# Fitting a minibinder to phosphatase YidA

Phosphatase YidA from Lactobacillus helveticus poses a chemical problem: its site mixes oily side chains with charges and polar backbone groups. A binder must cover the former without leaving the latter short of partners.

Target sequence: MAIKFIALDTDGTLLDSNGKILPSTKIAVKKALEQGIKVALCSGRPIAGLKHFMDELGIVGPNQYAVTLNGAITRTADGQVMTEDLVSNRLYRKMFAFGKKHHIPFNIVSPDSKIITGDHDVDLMVYTQAYENSATLYIRQPDELPADFEIAKGCFVGKEELIDQWEEIRVNRQKRNHSLSKLRSEPNELE

Starting 84-residue binder: SDDDILVIVIIMAPSGDSPEADERADEKIMHFIHILLSILGLSLDSILSVVVSEDPDDIVRTIVTVETPDGPVIFIALRRRIRR

Co-folded model of the target and the binder:
């Protein structure tokens, strides 16, 4: 048996406190790639915010991968979309209305990595998100976008638990956690 | 010869030392496994077993065995538990 694929959760394992890749991590990833092991970054960031890290690590070409936007879009390292799990326009509009009603700054990430907010008083954290991910920042109301416009990710600034709740509702409607009904308890018995 | 068993390693961020941290880590692990299965054209229905163990060095291992048309695939998610 041999390891063929390594997925790295980006925050806290890849990046130091300054958002830089440690030299030791870079060496380890390059060694893995030289052995024919695939290495994928897994992150809540859009591809625009990961591409520099992927290039630095040598994660390139049609046979290397990135899991972006917490899985809303997965891509090959050369840009081919492998999977999408986008939020419907209907749900996007509900989230937008909720943020307006409760005075919570709300922004989204589009499938093509744009940061879009409907708030004319743009929150500092929305600006920071766009800057850190090298993403263009747009101010658009939902009615200024295509009627079937879908989003990859929403963000309620300072209320990240709300996003988890909205995502959990969407996932549970699509799928049940039925795989656990087939699963065994740990066989952690010593030899 | 052929690669009869594919092993996929998932390196997770360190986690806190609480039942709530364990639950959040488990949810994130299963979320990543679901995504990686989708890349393989598979679903969570393909999972045969989930085994969690922790060694003395505070490394928690979640081992998920998956049935595929090309044989079993093993996911090993690794995380360090931060003791406080």
């Amino acid at each position: 048996m041999a390891i063929k694929f390594i997925a790295l959760d980006t925050d806290g394992t890849l990046l130091d406190s300054n958002g830089k890749i440690l030299p030791s991590t870079k060496i380890a990833v390059k060694k893995a790639l030289e052995q024919g092991i695939k290495v994928a970054l897994c992150s809540g960031r859009p591809i625009a915010g990961l591409k520099h890290f992927m290039d630095e690590l040598g994660i390139v070409g049609p046979n290397q991968y990135a899991v972006t936007l917490n899985g809303a879009i997965t891509r090959t390292a050369d840009g081919q979309v492998m999977t999408e799990d986008l939020v419907s326009n209907r749900l996007y509009r509900k989230m937008f209305a909720f943020g307006k009603k409760h005075h919570i700054p709300f922004n989204i990430v589009s499938p093509d990595s744009k940061i879009i907010t409907g708030d004319h008083d743009v929150d500092l954290m929305v600006y920071t998100q766009a800057y850190e991910n090298s993403a263009t920042l747009y101010i658009r109301q939902p009615d200024e976008l295509p009627a079937d416009f879908e989003i990859a990710k929403g963000c309620f600034v300072g209320k990240e638990e709300l996003i988890d709740q909205w995502e959990e509702i969407r996932v549970n409607r699509q799928k049940r956690n039925h795989s656990l009904s087939k699963l065994r308890s740990e066989p952690n018995e010593l030899e | 010869s052929d690669d009869d068993i594919l092993v996929i390693v998932i390196i997770m961020a360190p986690s806190g030392d609480s039942p709530e941290a364990d639950e959040r880590a488990d949810e994130k692990i299963m979320h990543f496994i679901h995504i990686l299965l989708s890349i393989l054209g598979l679903s969570l229905d393909s999972i045969l077993s989930v085994v969690v163990s922790e060694d003395p060095d505070d490394i928690v291992r979640t081992i998920v065995t998956v049935e595929t048309p090309d044989g079993p695939v093993i996911f090993i998610a690794l995380r360090r538990r931060i003791r406080r």

Every structure and binding verdict here comes from computation rather than experiment. Each mutant alters the running best, initially the starting binder. Residues belong to the binder unless marked as the target's.

## 1. D3E and I11S

Problem: Loop residue Asp3 has no steady contact. Ile11, in the first strand, packs against target Leu8 and makes backbone hydrogen bonds with target Ala7 and Asp9. Is predicted binding stronger or weaker with these swaps?

Solution: Neither; it is about equal, and the running best stays. The pose shifts and Glu3 grazes target Lys4. Ser11 keeps isoleucine's contacts, probably because backbone bonds need no large side chain.

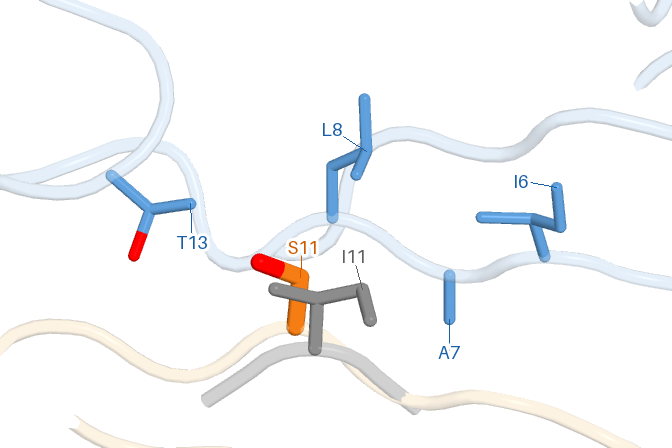
I11S near target Ile6, Ala7 and Leu8, with the old side chain gray, the new one orange and target residues blue. Throughout, dashed lines are the polar contacts of just the one model drawn; the text counts only contacts that most of the models share.

## 2. F32S and I47E

Problem: Phe32, in the first helix, lies against target Asp9 and Cys42. Ile47, in the second strand, has no steady contact. Do these swaps damage the modelled interface?

Solution: No, predicted binding benefits, and this becomes the running best. Neither new residue makes steady contact, but the pose shifts, bringing Leu36 against target Ala7 and Ile39 against target Thr74. Removing a ring beside an aspartate may help, though neither swap is isolated.

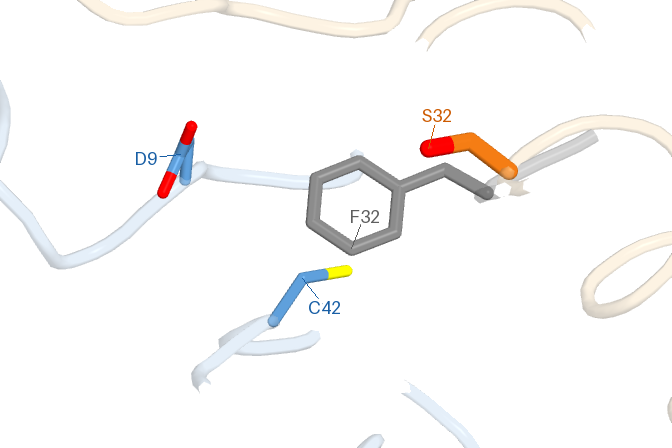
F32S beside target Asp9 and Cys42.

## 3. I39V and S46L

Problem: Helix residue Ile39 rests on target Tyr65 and Thr74, while loop residue Ser46 has no steady contact. Which way does predicted binding move?

Solution: Downward, so the mutant is dropped. Val39 retains target Thr74 but loses Tyr65, suggesting that isoleucine's extra carbon matters. Leu46 gains no contact and may share the blame.

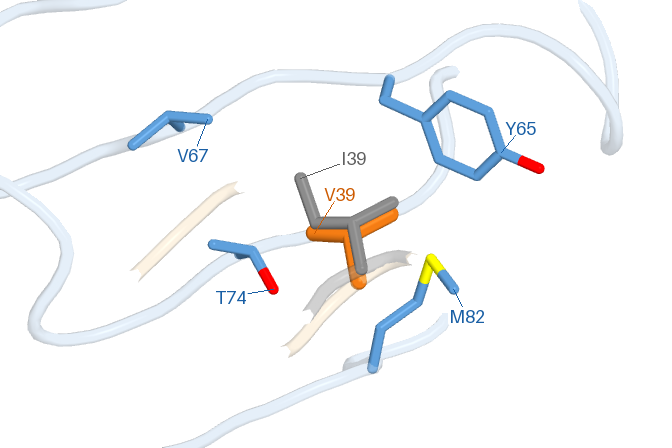
I39V near target Tyr65, Val67, Thr74 and Met82.

## 4. V7T and S38A

Problem: Strand residue Val7 only brushes target Ile3, Lys4 and Phe5, and helix residue Ser38 brushes target Thr83. Is this mutant predicted to strengthen or weaken binding?

Solution: To strengthen it, and both swaps carry forward. Thr7 packs against target Met1 and Ile3 and forms a backbone hydrogen bond with target Lys4. Ala38 still only grazes target Thr83. Threonine's branched shape suits strands and alanine suits helices, so either could contribute.

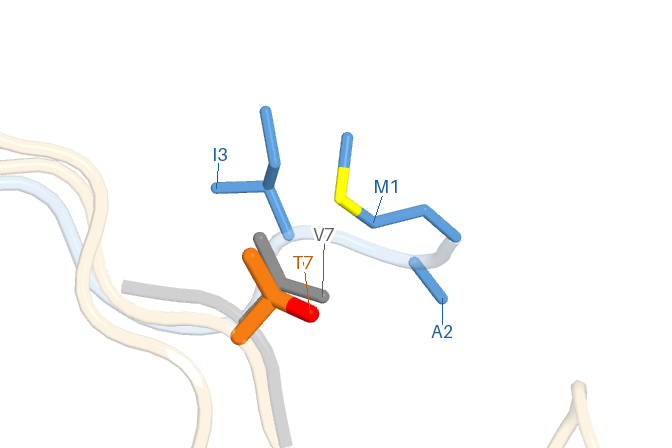
V7T beside target Met1, Ala2 and Ile3.

## 5. V9R and I11L

Problem: Strand residue Val9 touches target Ile3 and pairs its backbone with target Phe5 and Ala7. Ile11 continues the pairing and touches target Leu8. Stronger or weaker predicted binding?

Solution: Much weaker; the running best stands. The backbone bonds survive and Leu11 adds target Ile6, but Arg9 loses target Ile3. A long, charged side chain probably suits this oily spot poorly, although leucine may also cost something.

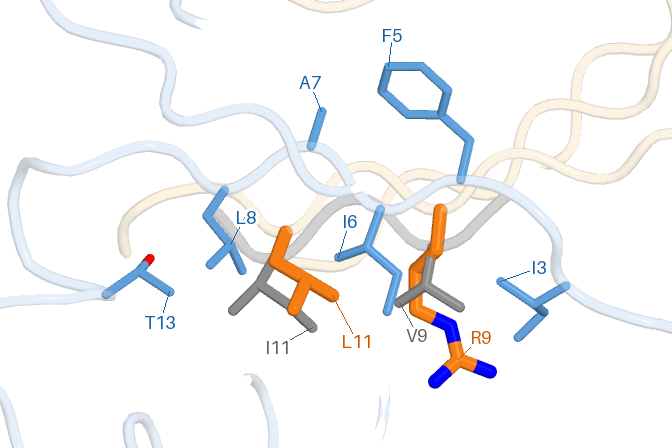
V9R and I11L near target Ile3, Phe5, Ile6 and Leu8.

## 6. V9K and L36M

Problem: Val9 packs against target Ile3, and helix residue Leu36 covers target Phe5 and Ala7. Do these swaps harm the modelled interface?

Solution: Yes, predicted binding suffers, and neither is kept. Both new residues retain the old partners, so contacts do not explain the decline. Placing lysine's charge among hydrophobic groups is one plausible cost.

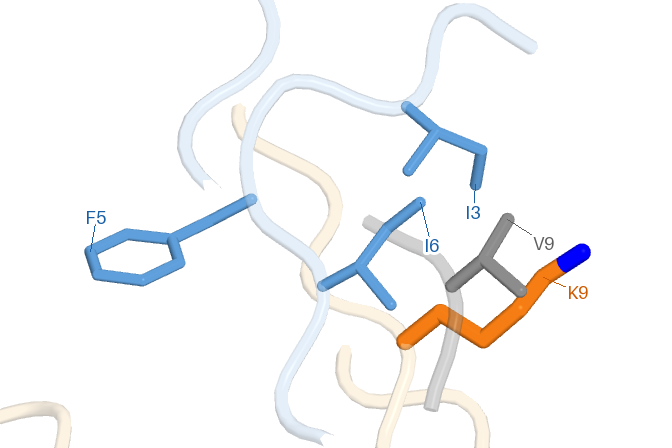
V9K beside target Ile3, Phe5 and Ile6.

## 7. I10R and I76K

Problem: Strand residue Ile10 lightly touches target Ala7. Ile76, in the fourth strand, has no steady contact. Where does predicted binding go?

Solution: Sharply downward, and the mutant is discarded. The model cannot place it reliably, leaving no contacts to interpret. Either charge might disturb the binder's own packing.

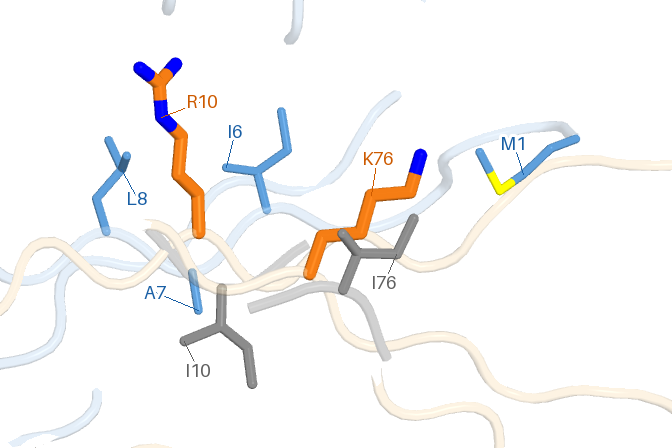
I10R and I76K, laid onto the earlier design's pose, near target Met1, Ile6, Ala7 and Leu8.

## 8. L40K and I76L

Problem: Helix residue Leu40 grazes target Phe5, while Ile76 has no steady partner. Should these swaps strengthen or weaken computed binding?

Solution: They weaken it greatly and are dropped. Neither new residue holds a contact, and a salt bridge between Lys28 and target Asp9 does not compensate. Position 40 may need hydrophobic character, or position 76 may need isoleucine's shape.

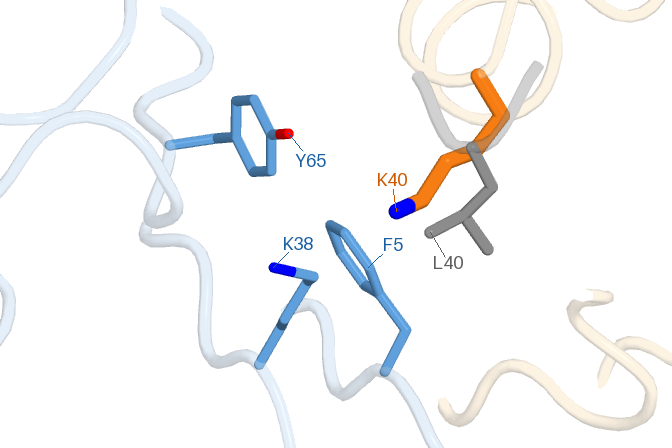
L40K near target Phe5, Lys38 and Tyr65.

## 9. I11K and I76F

Problem: Ile11 pairs with target Ala7 and Asp9 and leans on target Leu8; Ile76 lacks steady contact. Which word fits predicted binding, stronger or weaker?

Solution: Weaker by far, so the running best remains. No dependable pose emerges. Every replacement of Ile76 accompanies a large decline, hinting at a structural role, but each comes with another swap.

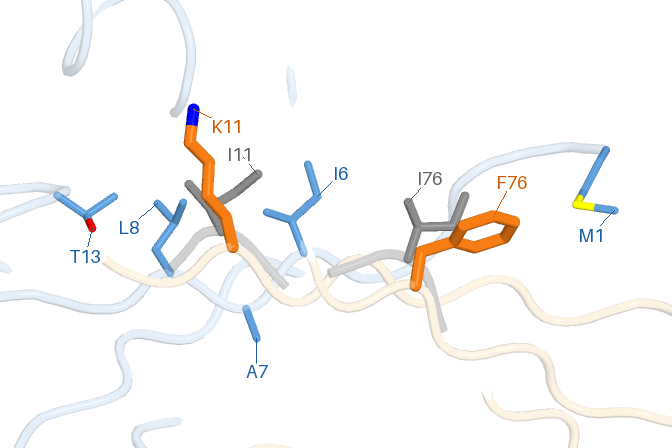
I11K and I76F near target Met1, Ile6, Ala7 and Leu8.

## 10. S53D and I63E

Problem: Neither Ser53, in the second strand, nor Ile63, in the third, steadily touches the target. Does making them acidic damage the modelled interface?

Solution: No, predicted binding holds about level, and the running best is unchanged. Neither acid finds a target partner, presumably because both lie away from the interface.

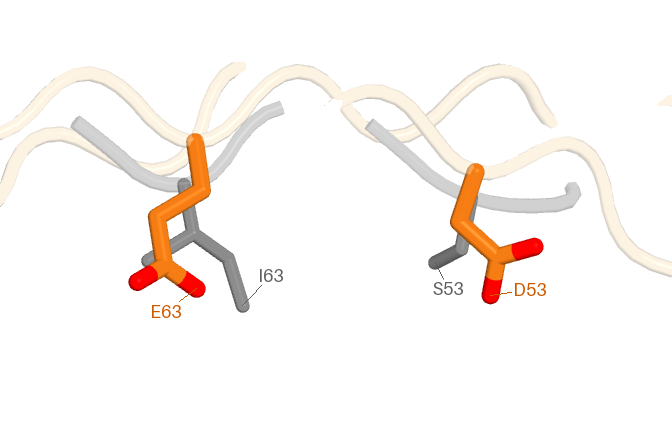
S53D and I63E, with no target residue close enough to draw.

## 11. A13G and L40I

Problem: Loop residue Ala13 hydrogen bonds through its backbone to target Thr13, and Leu40 skims target Phe5. In which direction does predicted binding move?

Solution: It stays roughly flat, and neither swap is adopted. Gly13 adds a backbone bond to target Asp9, while Ile40 loses the light contact. That contact therefore seems dispensable, at least while position 40 stays hydrophobic.

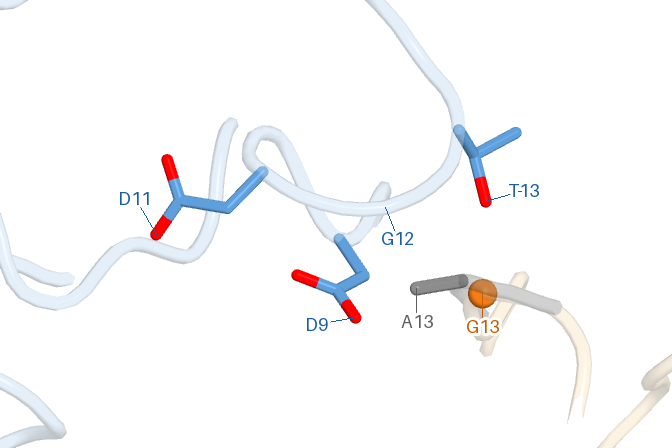
A13G beside target Asp9, Asp11, Gly12 and Thr13.

## 12. I8P and V9F

Problem: Strand residue Ile8 packs against target Phe5. Val9 touches target Ile3 and pairs with target Phe5 and Ala7. Is binding predicted to strengthen or weaken?

Solution: To weaken severely, and the mutant is set aside. Its placement is uncertain. Proline lacks a backbone NH and could disrupt the strand, while phenylalanine could crowd valine's space.

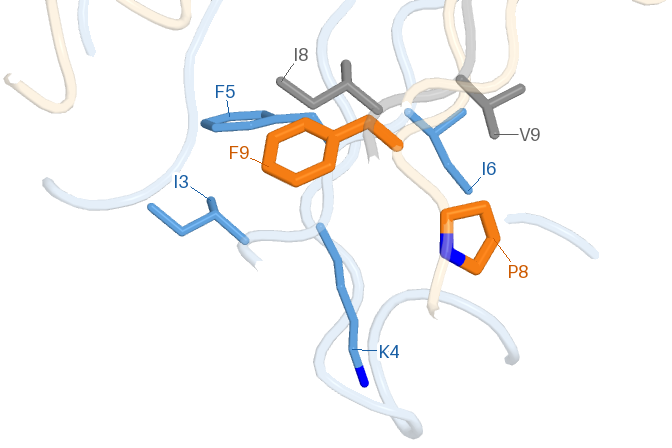
I8P and V9F near target Ile3, Lys4, Phe5 and Ile6.

## 13. I35P and L40I

Problem: Helix residue Ile35 sits against target Val67 and Gly71, and Leu40 brushes target Phe5. Is predicted binding now stronger or weaker?

Solution: Far weaker; the running best stays. Pro35 keeps both partners and Ile40 has none, but His31 loses its hydrogen bond to the backbone of target Asn70. Since L40I is tolerated in mutant 11, proline distorting the helix is the likelier cause.

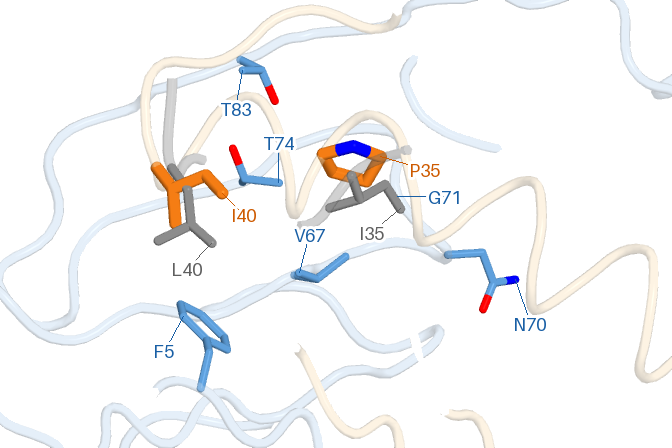
I35P and L40I near target Phe5, Val67, Asn70 and Gly71.

## 14. I35T and L40D

Problem: Ile35 covers target Val67 and Gly71, while Leu40 just reaches target Phe5. Do these polar swaps hurt the modelled interface?

Solution: Yes, predicted binding suffers badly, and both are dropped. Thr35 retains its partners, Asp40 has none, and new contacts with target Asp9 and His178 elsewhere bring no rescue. The helix face probably needs its hydrophobic character, though the two effects cannot be separated.

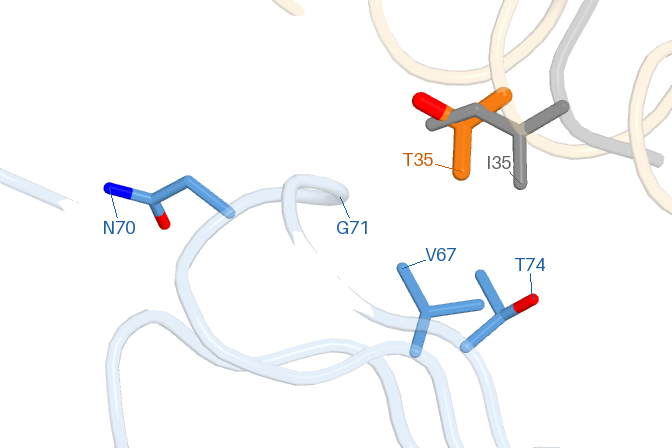
I35T beside target Val67, Asn70, Gly71 and Thr74.

## 15. L6P and A38R

Problem: Leu6, early in the first strand, packs against target Lys4. Helix residue Ala38 scarcely reaches target Thr83. Which way does predicted binding go?

Solution: Upward, making this the running best. Pro6 only grazes target Ala2 and Lys4, but Arg38 packs against target Thr83, and Ile39 gains target Met82. Arginine's reach may help, and proline may be acceptable near a strand's end; neither is tested alone.

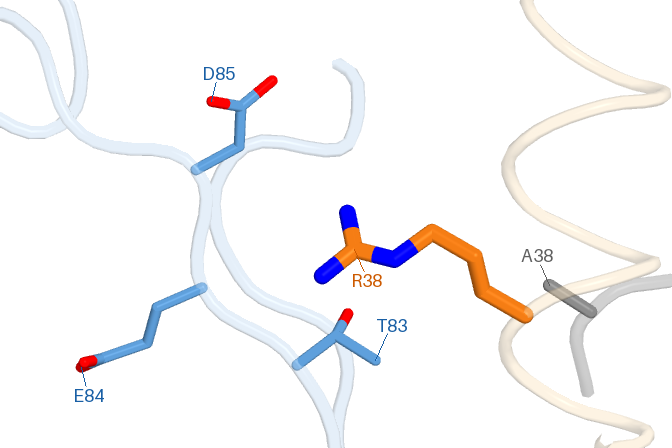
A38R near target Thr83, Glu84 and Asp85.

## 16. T7R and S46G

Problem: Thr7 touches target Met1 and Ile3 and pairs its backbone with target Ala2 and Lys4. Loop residue Ser46 has no steady contact. Is this mutant predicted to strengthen or weaken binding?

Solution: To weaken it greatly, so it is not kept. The pose shifts, Arg7 retains only target Met1, and Val9 loses its backbone bond to target Phe5. Arginine probably unsettles the strand pairing, although Gly46, still without contact, could loosen the fold.

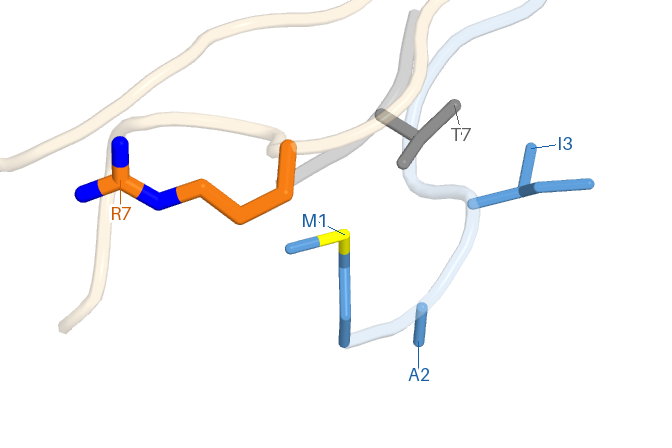
T7R beside target Met1, Ala2 and Ile3.

## What the target asks of a binder

Mutant 15 is the overall best, with a confidently modelled interface and far better predicted binding than the start. It carries L6P, V7T, F32S, S38R (by way of alanine) and I47E.

Final sequence: SDDDIPTIVIIMAPSGDSPEADERADEKIMHSIHILLRILGLSLDSELSVVVSEDPDDIVRTIVTVETPDGPVIFIALRRRIRR

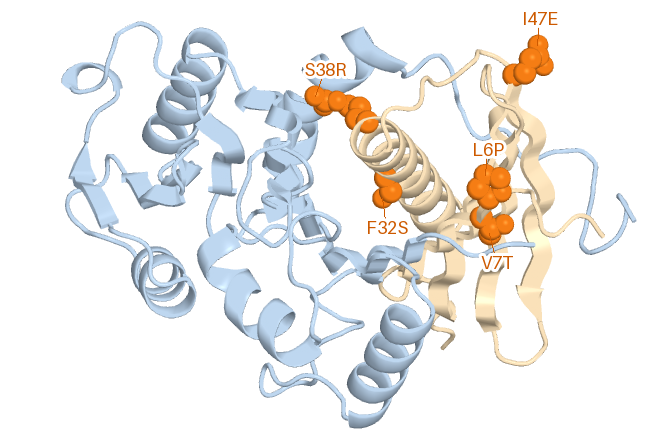
The final complex, with the target pale blue, the binder pale orange and side chains that differ from the start as orange spheres.

The predictions favor a binder strand paired along target residues 2 to 9, with compact, branched Thr7 and Val9 beside target Ile3, and Ile8 against target Phe5. Position 11 supplies backbone bonds and tolerates serine as well as isoleucine.

They also favor a hydrophobic helix face: Ile35 on target Val67 and Gly71, Leu36 on target Phe5 and Ala7, and Ile39 on target Tyr65, Thr74 and Met82, with leucine or isoleucine at 40. Small Ser32 and long Arg38 suit this arrangement, while His31 hydrogen bonds to target Asn70 and Arg24 forms a salt bridge with target Asp164.

Because the swaps come in pairs, the warnings are inferences. The predictions discourage long, charged side chains at 7 and 9 to 11, charge at 40, proline or polar residues at 35, proline at 8, and replacing Ile76.